The target was the killer suppression protein HigA, from Bacteria; the sequence shown may be one domain of it.

Target sequence: MDVNFKSKKLKKVCESMKELQKNFGRQCARKIARRLEVLVSADNLEHVPHTPPERCHQLTQDKDELFAVDVEKQWRIIFIPDHNPIPRKKDGGIDKEKITSIVITDICEDYHR

Starting binder, a minibinder of 63 residues and the first reference: MTKKELKEIAKEAYREAGKDAGEDLPILIYQAAVLIKKRGLKLNFPYEEILKVVAEAVKEVKQ

Structure prediction before any mutation:
Amino acid sequence: MDVNFKSKKLKKVCESMKELQKNFGRQCARKIARRLEVLVSADNLEHVPHTPPERCHQLTQDKDELFAVDVEKQWRIIFIPDHNPIPRKKDGGIDKEKITSIVITDICEDYHR
Amino acid sequence: MTKKELKEIAKEAYREAGKDAGEDLPILIYQAAVLIKKRGLKLNFPYEEILKVVAEAVKEVKQ
């Protein structure tokens, strides 16, 4: 897929091993890089594995547009479909086979709740 | 795509990234995957084979 970033700062951090290691530590940084490669190489969002280690899933708190892939422990890469309008199935759910572009919005630890 | 194409793109990514990415193959592989995507190619190898080819590319540039 096409992988874009919410900000220049986030793009710079994700595209530099030095910055990744500084922000997340060496082992987490390597796993972030592997997840980013999976996202870039996938033809569409349906092809991103729902199984470990990625465990790609839609976040239910915001309901409609946020997705995550696992990195390690509680660390996740958060992204949204970069389509306007976002493709949907007849039931109103997002049509992941039609998602070919995403925006990375955050890399965060979700150890609450 | 071919392993030869992967090696050449990995060399290109390594020359662009320089010191910051050079010794940590996962970052270099991600950067190569971005170039591959931009060129309309598909990275369809098992990760272990990607590691091997990209490691060879780094060695060849360093020679």
């Amino acid at each position: 897929m096409d992988v874009n970033f919410k900000s220049k700062k986030l793009k710079k951090v994700c595209e530099s091993m030095k910055e990744l290691q500084k922000n997340f530590g060496r082992q987490c940084a390597r796993k972030i890089a592997r997840r980013l490669e999976v996202l870039v190489s996938a033809d569409n969002l349906e092809h991103v594995p729902h199984t470990p280690p990625e465990r790609c899933h839609q976040l239910t708190q915001d309901k409609d547009e946020l997705f995550a892939v696992d990195v390690e422990k509680q660390w996740r890469i958060i992204f949204i479909p970069d389509h306007n309008p976002i493709p949907r199935k007849k039931d109103g759910g997002i049509d992941k086979e039609k998602i070919t572009s995403i925006v990375i919005t955050d890399i965060c630890e979700d150890y609450h709740r | 795509m071919t392993k030869k194409e992967l090696k050449e793109i990995a060399k290109e990514a390594y020359r662009e990234a320089g010191k910051d990415a050079g010794e940590d193959l996962p970052i270099l592989i991600y950067q190569a995957a971005v170039l591959i995507k931009k060129r309309g190619l598909k990275l369809n190898f098992p990760y272990e084979e990607i590691l091997k080819v990209v490691a060879e590319a780094v060695k060849e540039v360093k020679q």

All structures and outcomes reported here were computed, so each change in binding is a prediction and not a measurement.

The first mutant carried A33M, in helix 2 of the binder. The A33M variant showed essentially unchanged predicted binding to the target, and the starting design remained the reference. The original alanine was only loosely placed near the target's E37, V40 and S41, whereas the methionine packed against V40. The modelled pose shifted: binder D24 gained a salt bridge with the target's R34, but binder Q31 lost its hydrogen bond to the backbone of the target's E15, and binder K37 no longer packed on M1. The larger nonpolar side chain did find a nonpolar neighbor, but the gains and losses elsewhere probably offset one another.

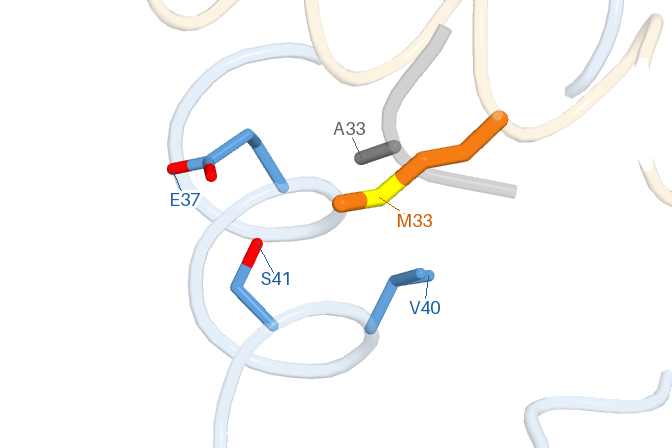
Close-up of A33M, with the old side chain in gray, the new one in orange and the target residues E37, V40 and S41 in blue. In every panel, a dashed line is a polar contact in that particular model; a bond that most other predictions lack is treated as absent in the text.

The second mutant carried Q31L, also in helix 2. Due to Q31L, the interaction was predicted to be largely undisturbed, and the reference was kept. In the reference, the Q31 side chain hydrogen-bonded to the backbone of the target's E15. Leucine cannot form such a bond, but it still packed against E15. The salt bridge between binder K37 and the target's D2 also disappeared from the model. Neither polar contact therefore seemed indispensable in this background, perhaps because the packing at E15 made up for part of the loss.

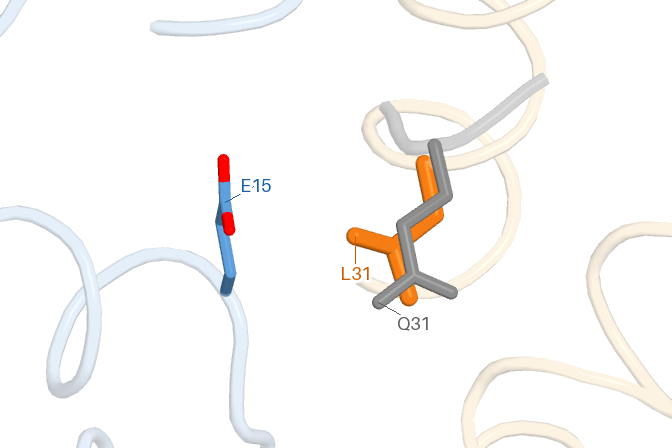
Close-up of Q31L beside the target's E15.

The next mutant combined D24F, in the loop before helix 2, with K42L, in the loop before helix 3. In the D24F+K42L variant, the binder's predicted hold on the target was far weaker, and the reference did not change. D24 had packed on the target's M17 and R30 and formed a salt bridge with R30, while K42 had formed one with D43. Both substitutions replaced a charged side chain with a nonpolar one, so a loss of charge pairing is a plausible cause. The model gave no reliable placement for the mutant, however, and the pair could not be separated here.

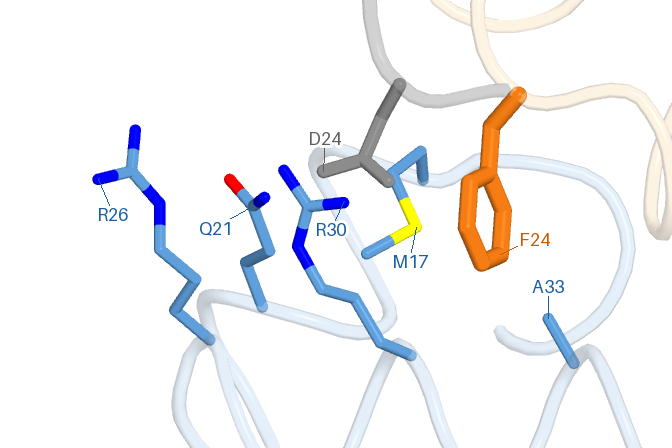
Close-up of D24F, with the target residues M17, Q21, R26, R30 and A33 drawn.

D24F then appeared with L43I, a substitution in the same loop as K42. D24F+L43I binding outlook: likely negative, with a large predicted loss, so the reference stood. L43 had made only slight contact with the target's E37 and S41, and isoleucine is a similar nonpolar residue of the same size. D24 had the more substantial role, through its salt bridge with the target's R30. That makes the loss of the aspartate's charge the likelier reason, although this mutant alone could not prove it, and its docked arrangement was again uncertain.

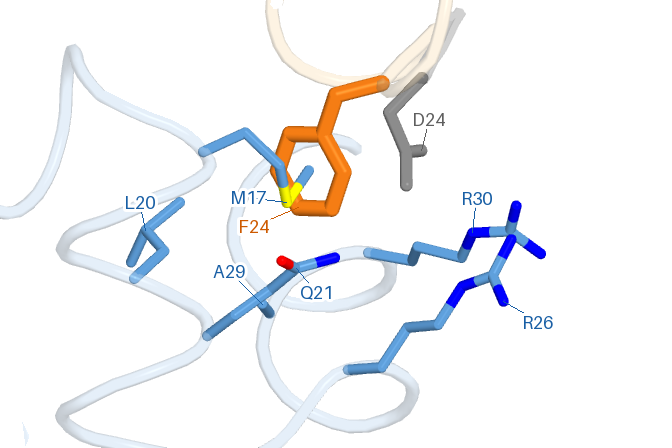
Close-up of D24F laid onto the earlier design's pose, with the target residues M17, L20, Q21, R26, A29 and R30 drawn.

The next mutant joined K37P, near the end of helix 2, to Y47M, in helix 3. Binding strength for the K37P+Y47M variant was predicted to be lower than for the reference, which was retained. K37 had packed on the target's M1 and V40 and paired with D2; the proline held no lasting contact with the target. Y47 had packed on the target's R34, while M47 only grazed E37 and S41. The pose moved, and binder D24 gained a salt bridge with R34 as binder K42 lost its own with D43. Proline fits poorly within a helix and carries no charge, which may have contributed, but the two effects remained entangled.

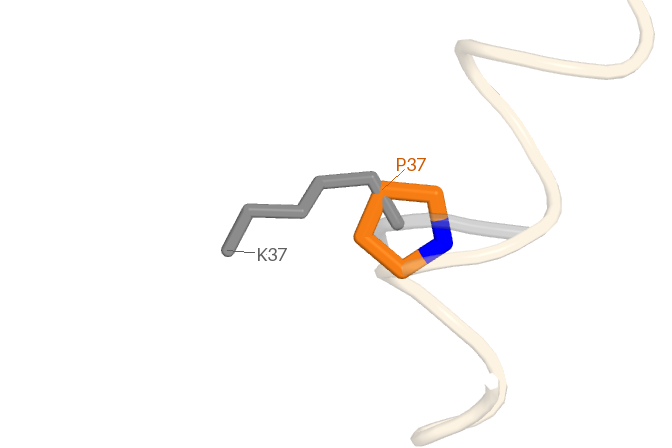
Close-up of K37P, with the old binder laid onto the new pose and no target residue close enough to be drawn.

K37Y tested the same helix 2 position by itself. The K37Y variant showed roughly unchanged predicted binding to the target, and the reference carried on. The tyrosine kept the packing on the target's V40 but gave up the contact with M1 and the salt bridge with D2. In a shifted pose, the backbones of binder D20 and A21 both hydrogen-bonded to the target's R30, while binder Q31 lost its bond to the backbone of E15 and K42 its salt bridge with D43. An aromatic side chain was evidently tolerated here, possibly because it could still cover V40.

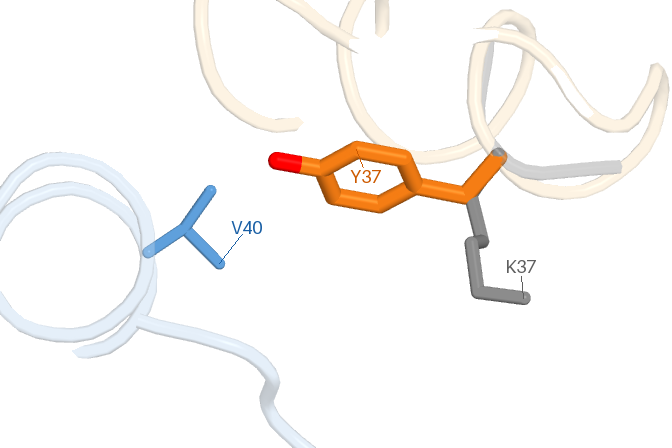
Close-up of K37Y at the target's V40, with the old binder laid onto the new pose.

The next mutant paired D24F with Y47K in helix 3. Due to D24F+Y47K, the interaction was predicted to be severely undermined, and the reference was unchanged. D24 had supplied the salt bridge with the target's R30, and Y47 had packed on R34. The uncharged phenylalanine could not replace that salt bridge, which may explain the drop. No trustworthy pose emerged, so nothing could be learned about how K47 might have met the target, and the lysine could not be judged on its own.

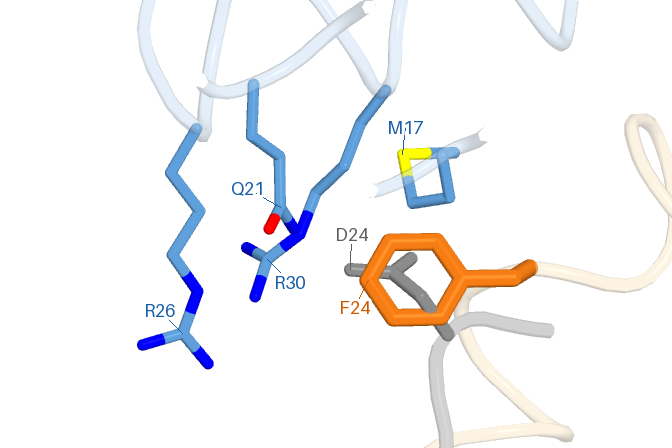
Close-up of D24F, with the target residues M17, Q21, R26 and R30 drawn.

The following mutant carried Y30A, in the middle of helix 2, and K42N, in the loop before helix 3. In the Y30A+K42N variant, the binder's predicted hold on the target was much weaker, and the reference stayed in place. Y30 had packed on the target's L36, E37 and V40, and K42 had paired with D43. Alanine is far smaller than tyrosine and has no ring, so lost packing was a reasonable suspect. Asparagine also removed the lysine's charge, however, and the model could not place this binder with confidence.

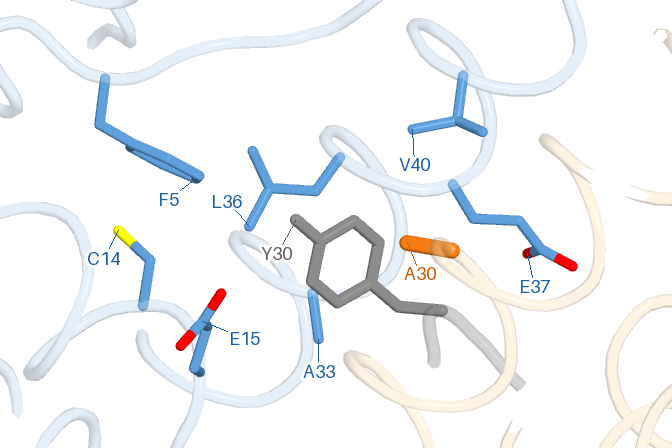
Close-up of Y30A, with the target residues F5, C14, E15, A33, L36, E37 and V40 drawn.

D24F was next made alone. D24F binding outlook: likely negative, again with a large predicted loss, and the reference was not replaced. This mutant isolated the substitution: exchanging D24 for phenylalanine was enough to bring about a collapse in the prediction without any partner. The aspartate had packed on the target's M17 and R30 and paired with R30. The simplest inference is that a negative charge was needed beside this positive residue, although the absence of a dependable pose left the new surroundings of F24 unknown.

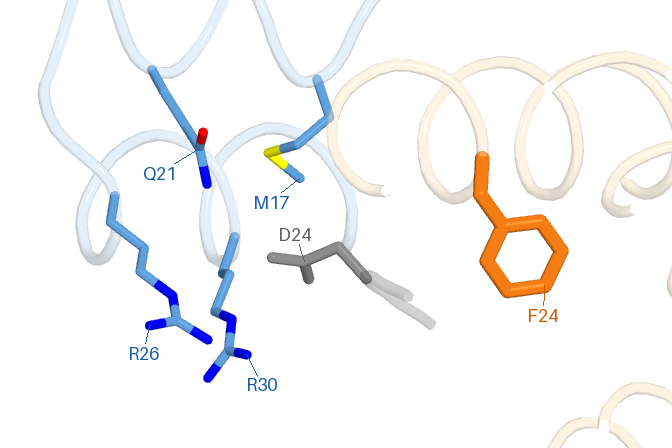
Close-up of D24F laid onto the earlier design's pose, with the target residues M17, Q21, R26 and R30 drawn.

The next mutant carried Y47R in helix 3. Binding strength for the Y47R variant was predicted to be far higher than for the reference, and this design became the new reference. Y47 had packed on the target's R34. R47 instead packed on E37 and S41 and formed a salt bridge with E37, a natural match of positive with negative charge that probably helped. The pose also shifted: the D20 side chain hydrogen-bonded to the target's Q21, and the backbones of binder D20 and A21 bonded to R30. Binder P26 no longer packed on R30, Q31 lost its bond to the E15 backbone, and K37 left M1.

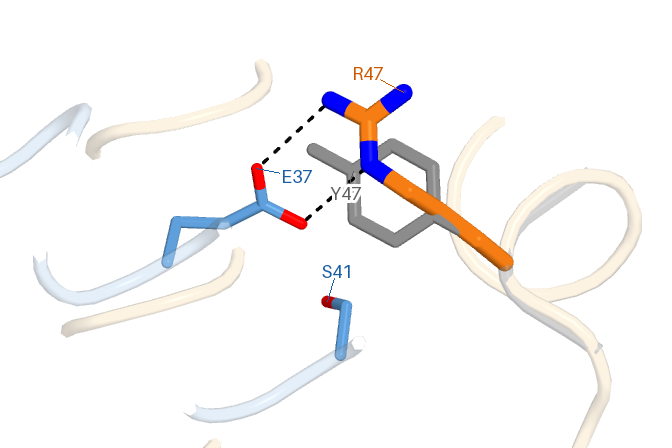
Close-up of Y47R at the target's E37 and S41, with the old binder laid onto the new pose.

On this new background, V34E was introduced in helix 2. The V34E variant showed strongly reduced predicted binding to the target, so the Y47R design remained the reference. Both valine and glutamate packed on the target's E15, but glutamate placed a second negative charge there, an unfavorable pairing that may account for part of the loss. Elsewhere, binder Y30 stopped packing on C14 and A33, and binder K37 lost its salt bridge with D2. A new hydrogen bond from the Q31 side chain to the backbone of M17 did not compensate.

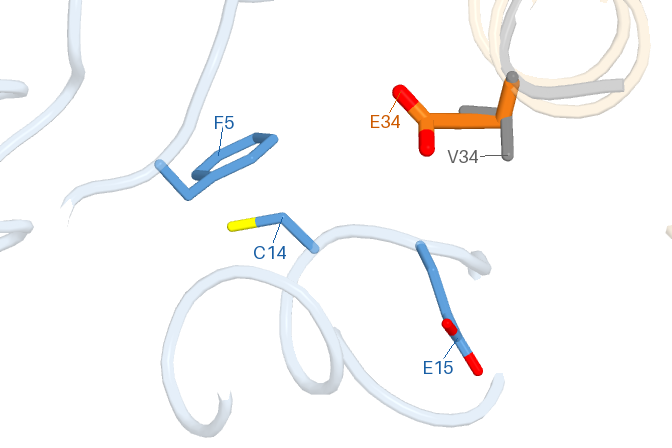
Close-up of V34E, with the target residues F5, C14 and E15 drawn.

The next mutant combined G22S, in the loop after helix 1, with V34A. Due to G22S+V34A, the interaction was predicted to be badly undermined, and the reference was retained. G22 had made only marginal contact with the target's R30, and S22 made none that lasted. A34 still packed on the target's E15, though with a smaller side chain than valine. The backbone hydrogen bond from binder A21 to R30 was lost. Reduced bulk at position 34 may have contributed, but the serine could not be excluded as a cause.

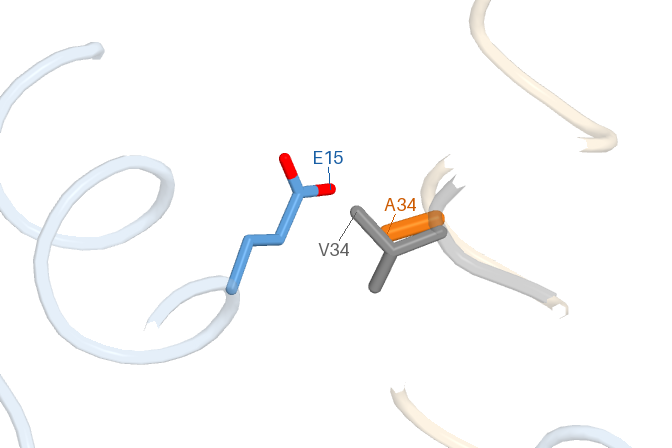
Close-up of V34A beside the target's E15.

Y30N followed, alone, in helix 2. In the Y30N variant, the binder's predicted hold on the target was far weaker, and the Y47R design was still the reference. In that design, Y30 packed on the target's C14, A33, L36, E37 and V40, and its side chain hydrogen-bonded to the backbone of C14. Asparagine is smaller, polar and not aromatic, so it could not reproduce the broad packing of the ring, which is the probable reason for the loss. The modelled complex was too uncertain to show what N30 did instead.

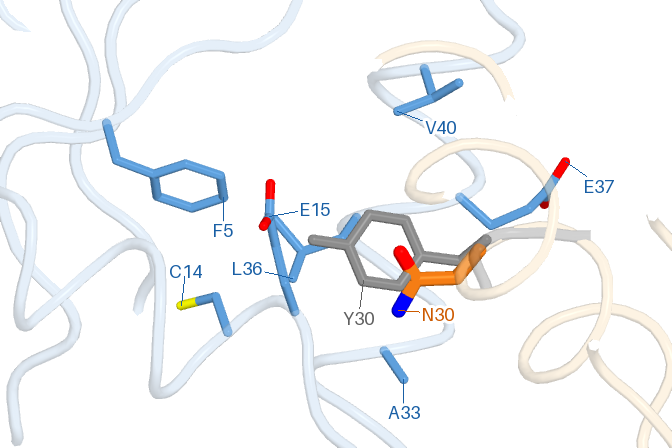
Close-up of Y30N laid onto the earlier design's pose, with the target residues F5, C14, E15, A33, L36, E37 and V40 drawn.

V34Y placed a large aromatic residue at position 34. V34Y binding outlook: likely negative, with a large predicted loss, and the reference did not change. Y34 still packed on the target's E15, as valine had, but the backbone hydrogen bond from binder A21 to R30 was gone. Like charge could not explain this result, since tyrosine is normally neutral. Its much greater size may have suited the site poorly, but the contacts alone did not account for so large a drop.

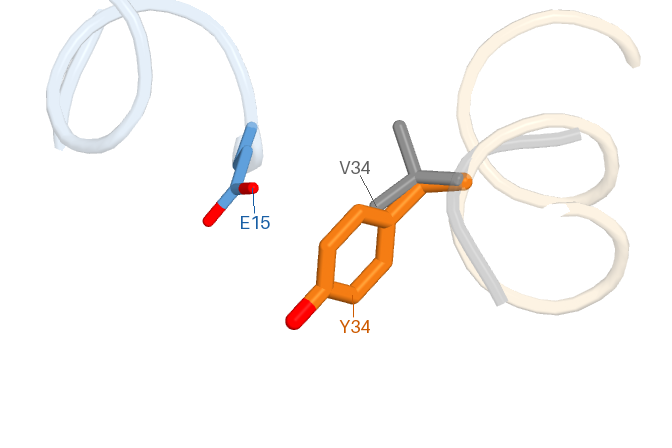
Close-up of V34Y beside the target's E15.

The next mutant joined D20Y, in helix 1, to Y30F, in helix 2. Binding strength for the D20Y+Y30F variant was predicted to be higher than for the reference, and the double mutant took over that role. Y20 packed on the target's M17, K18 and Q21 and kept the backbone hydrogen bond to R30, but lost the side-chain bond to Q21. F30 still packed on L36, E37 and V40, while giving up its contacts with C14 and A33. Binder Q31 regained its bond to the backbone of E15. Phenylalanine kept the aromatic ring, which may be why it was tolerated; the gain itself could not yet be assigned to either substitution.

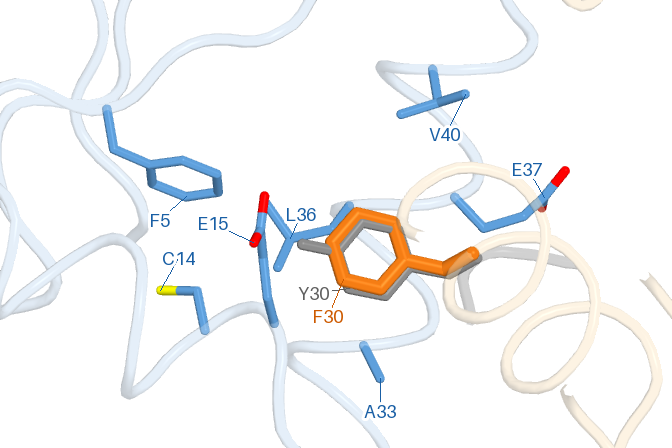
Close-up of Y30F, with the target residues F5, C14, E15, A33, L36, E37 and V40 drawn.

The next mutant brought in A21D, in helix 1, and I29K, in helix 2. The A21D+I29K variant showed greatly reduced predicted binding to the target, leaving the reference as it was. D21 formed a salt bridge with the target's R26 and packed on R30, but the backbone hydrogen bond to R30 was lost. K29 paired with E37 and hydrogen-bonded to S41, while binder K37 lost its bond to the backbone of V3. Charges were matched at both sites, so the contacts did not explain the size of the loss, nor which substitution was responsible.

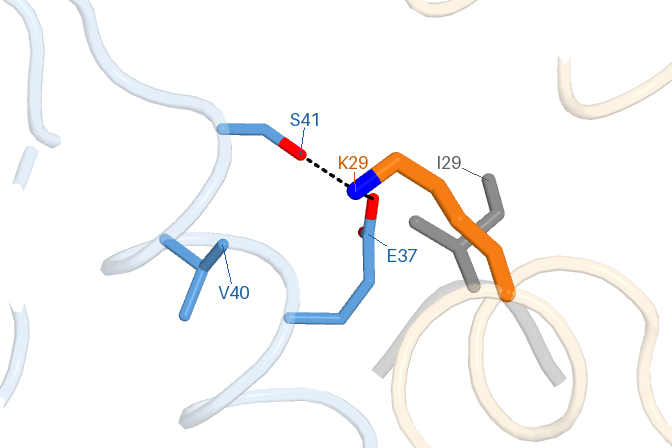
Close-up of I29K, with the target residues E37, V40 and S41 drawn.

P26E and I27L, neighbors at the start of helix 2, were then combined. Due to P26E+I27L, the interaction was predicted to be heavily undermined, and the reference was kept. P26 had packed on the target's R34 and E37. E26 formed a salt bridge with R34 but also brought its negative charge close to E37, a likely penalty. L27 retained all of isoleucine's packing, on M17, R30, A33 and R34. The backbone bond from binder A21 to R30 disappeared. The glutamate was the more obvious suspect, but the two changes were not tested apart.

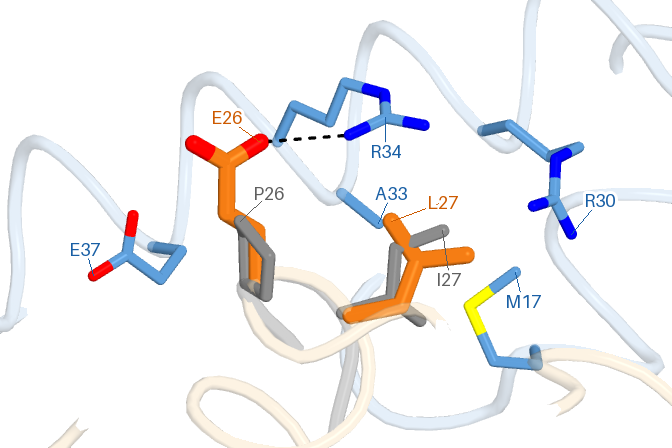
Close-up of P26E and I27L, with the target residues M17, R30, A33, R34 and E37 drawn.

The last mutant carried Y20D, which restored the original aspartate in helix 1 while keeping F30 and R47. In the Y20D variant, the binder's predicted hold on the target was about the same, and the reference was not displaced. D20 packed on the target's M17 and K18, regained the side-chain hydrogen bond to Q21 and kept its backbone bond to R30; binder Q31 no longer packed on M17. Tyrosine's wider packing and aspartate's polar contact may have been near equivalents. Since the aspartate version kept its standing, Y30F probably supplied most of the gain seen when the two substitutions arrived together.

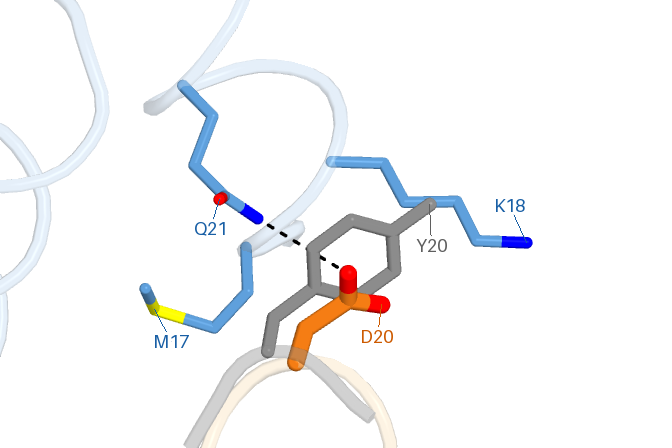
Close-up of Y20D, with the target residues M17, K18 and Q21 drawn.

The best design overall therefore carried D20Y+Y30F+Y47R, and its binding was predicted to be far stronger than that of the starting design.

Final binder: MTKKELKEIAKEAYREAGKYAGEDLPILIFQAAVLIKKRGLKLNFPREEILKVVAEAVKEVKQ

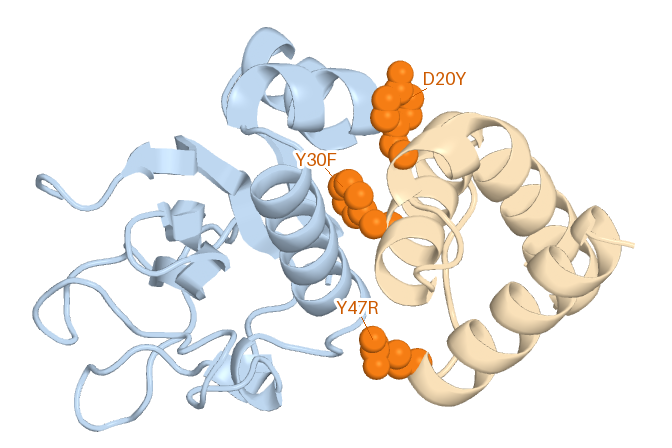
The whole final complex, with the target in pale blue, the binder in pale orange and the side chains that differ from the start shown as orange spheres.

Taken together, the predictions favored a binder that matched its charges to the target's and kept a nonpolar core in helix 2. Position 24 called for a negative side chain: D24 paired with the target's R30 and R34 in the final model, and phenylalanine failed there even alone. Position 47 favored arginine, which reached the target's E37 and S41; methionine and lysine were tried only beside other changes, so they remain unresolved. Position 30 needed an aromatic ring against L36, E37 and V40. Phenylalanine served at least as well as tyrosine, whereas asparagine failed alone and alanine failed in company.

Valine was the best residue tried at position 34, beside the target's E15. Glutamate and tyrosine were each predicted to be much worse, and alanine was too, though only alongside G22S. At positions 26 and 27, the proline and isoleucine are best kept, with particular caution about adding negative charge near E37. A21 and I29 also merit keeping, although their joint replacement left the cause open.

Other positions were more forgiving. Position 20 accepted aspartate or tyrosine, and in the starting background position 31 accepted leucine, position 33 methionine and position 37 tyrosine. Proline at 37 is better avoided, with the reservation that it was tested only with Y47M. The broader lesson is that a new contact did not guarantee a better prediction: several mutants gained a salt bridge or kept their packing and still fell far behind.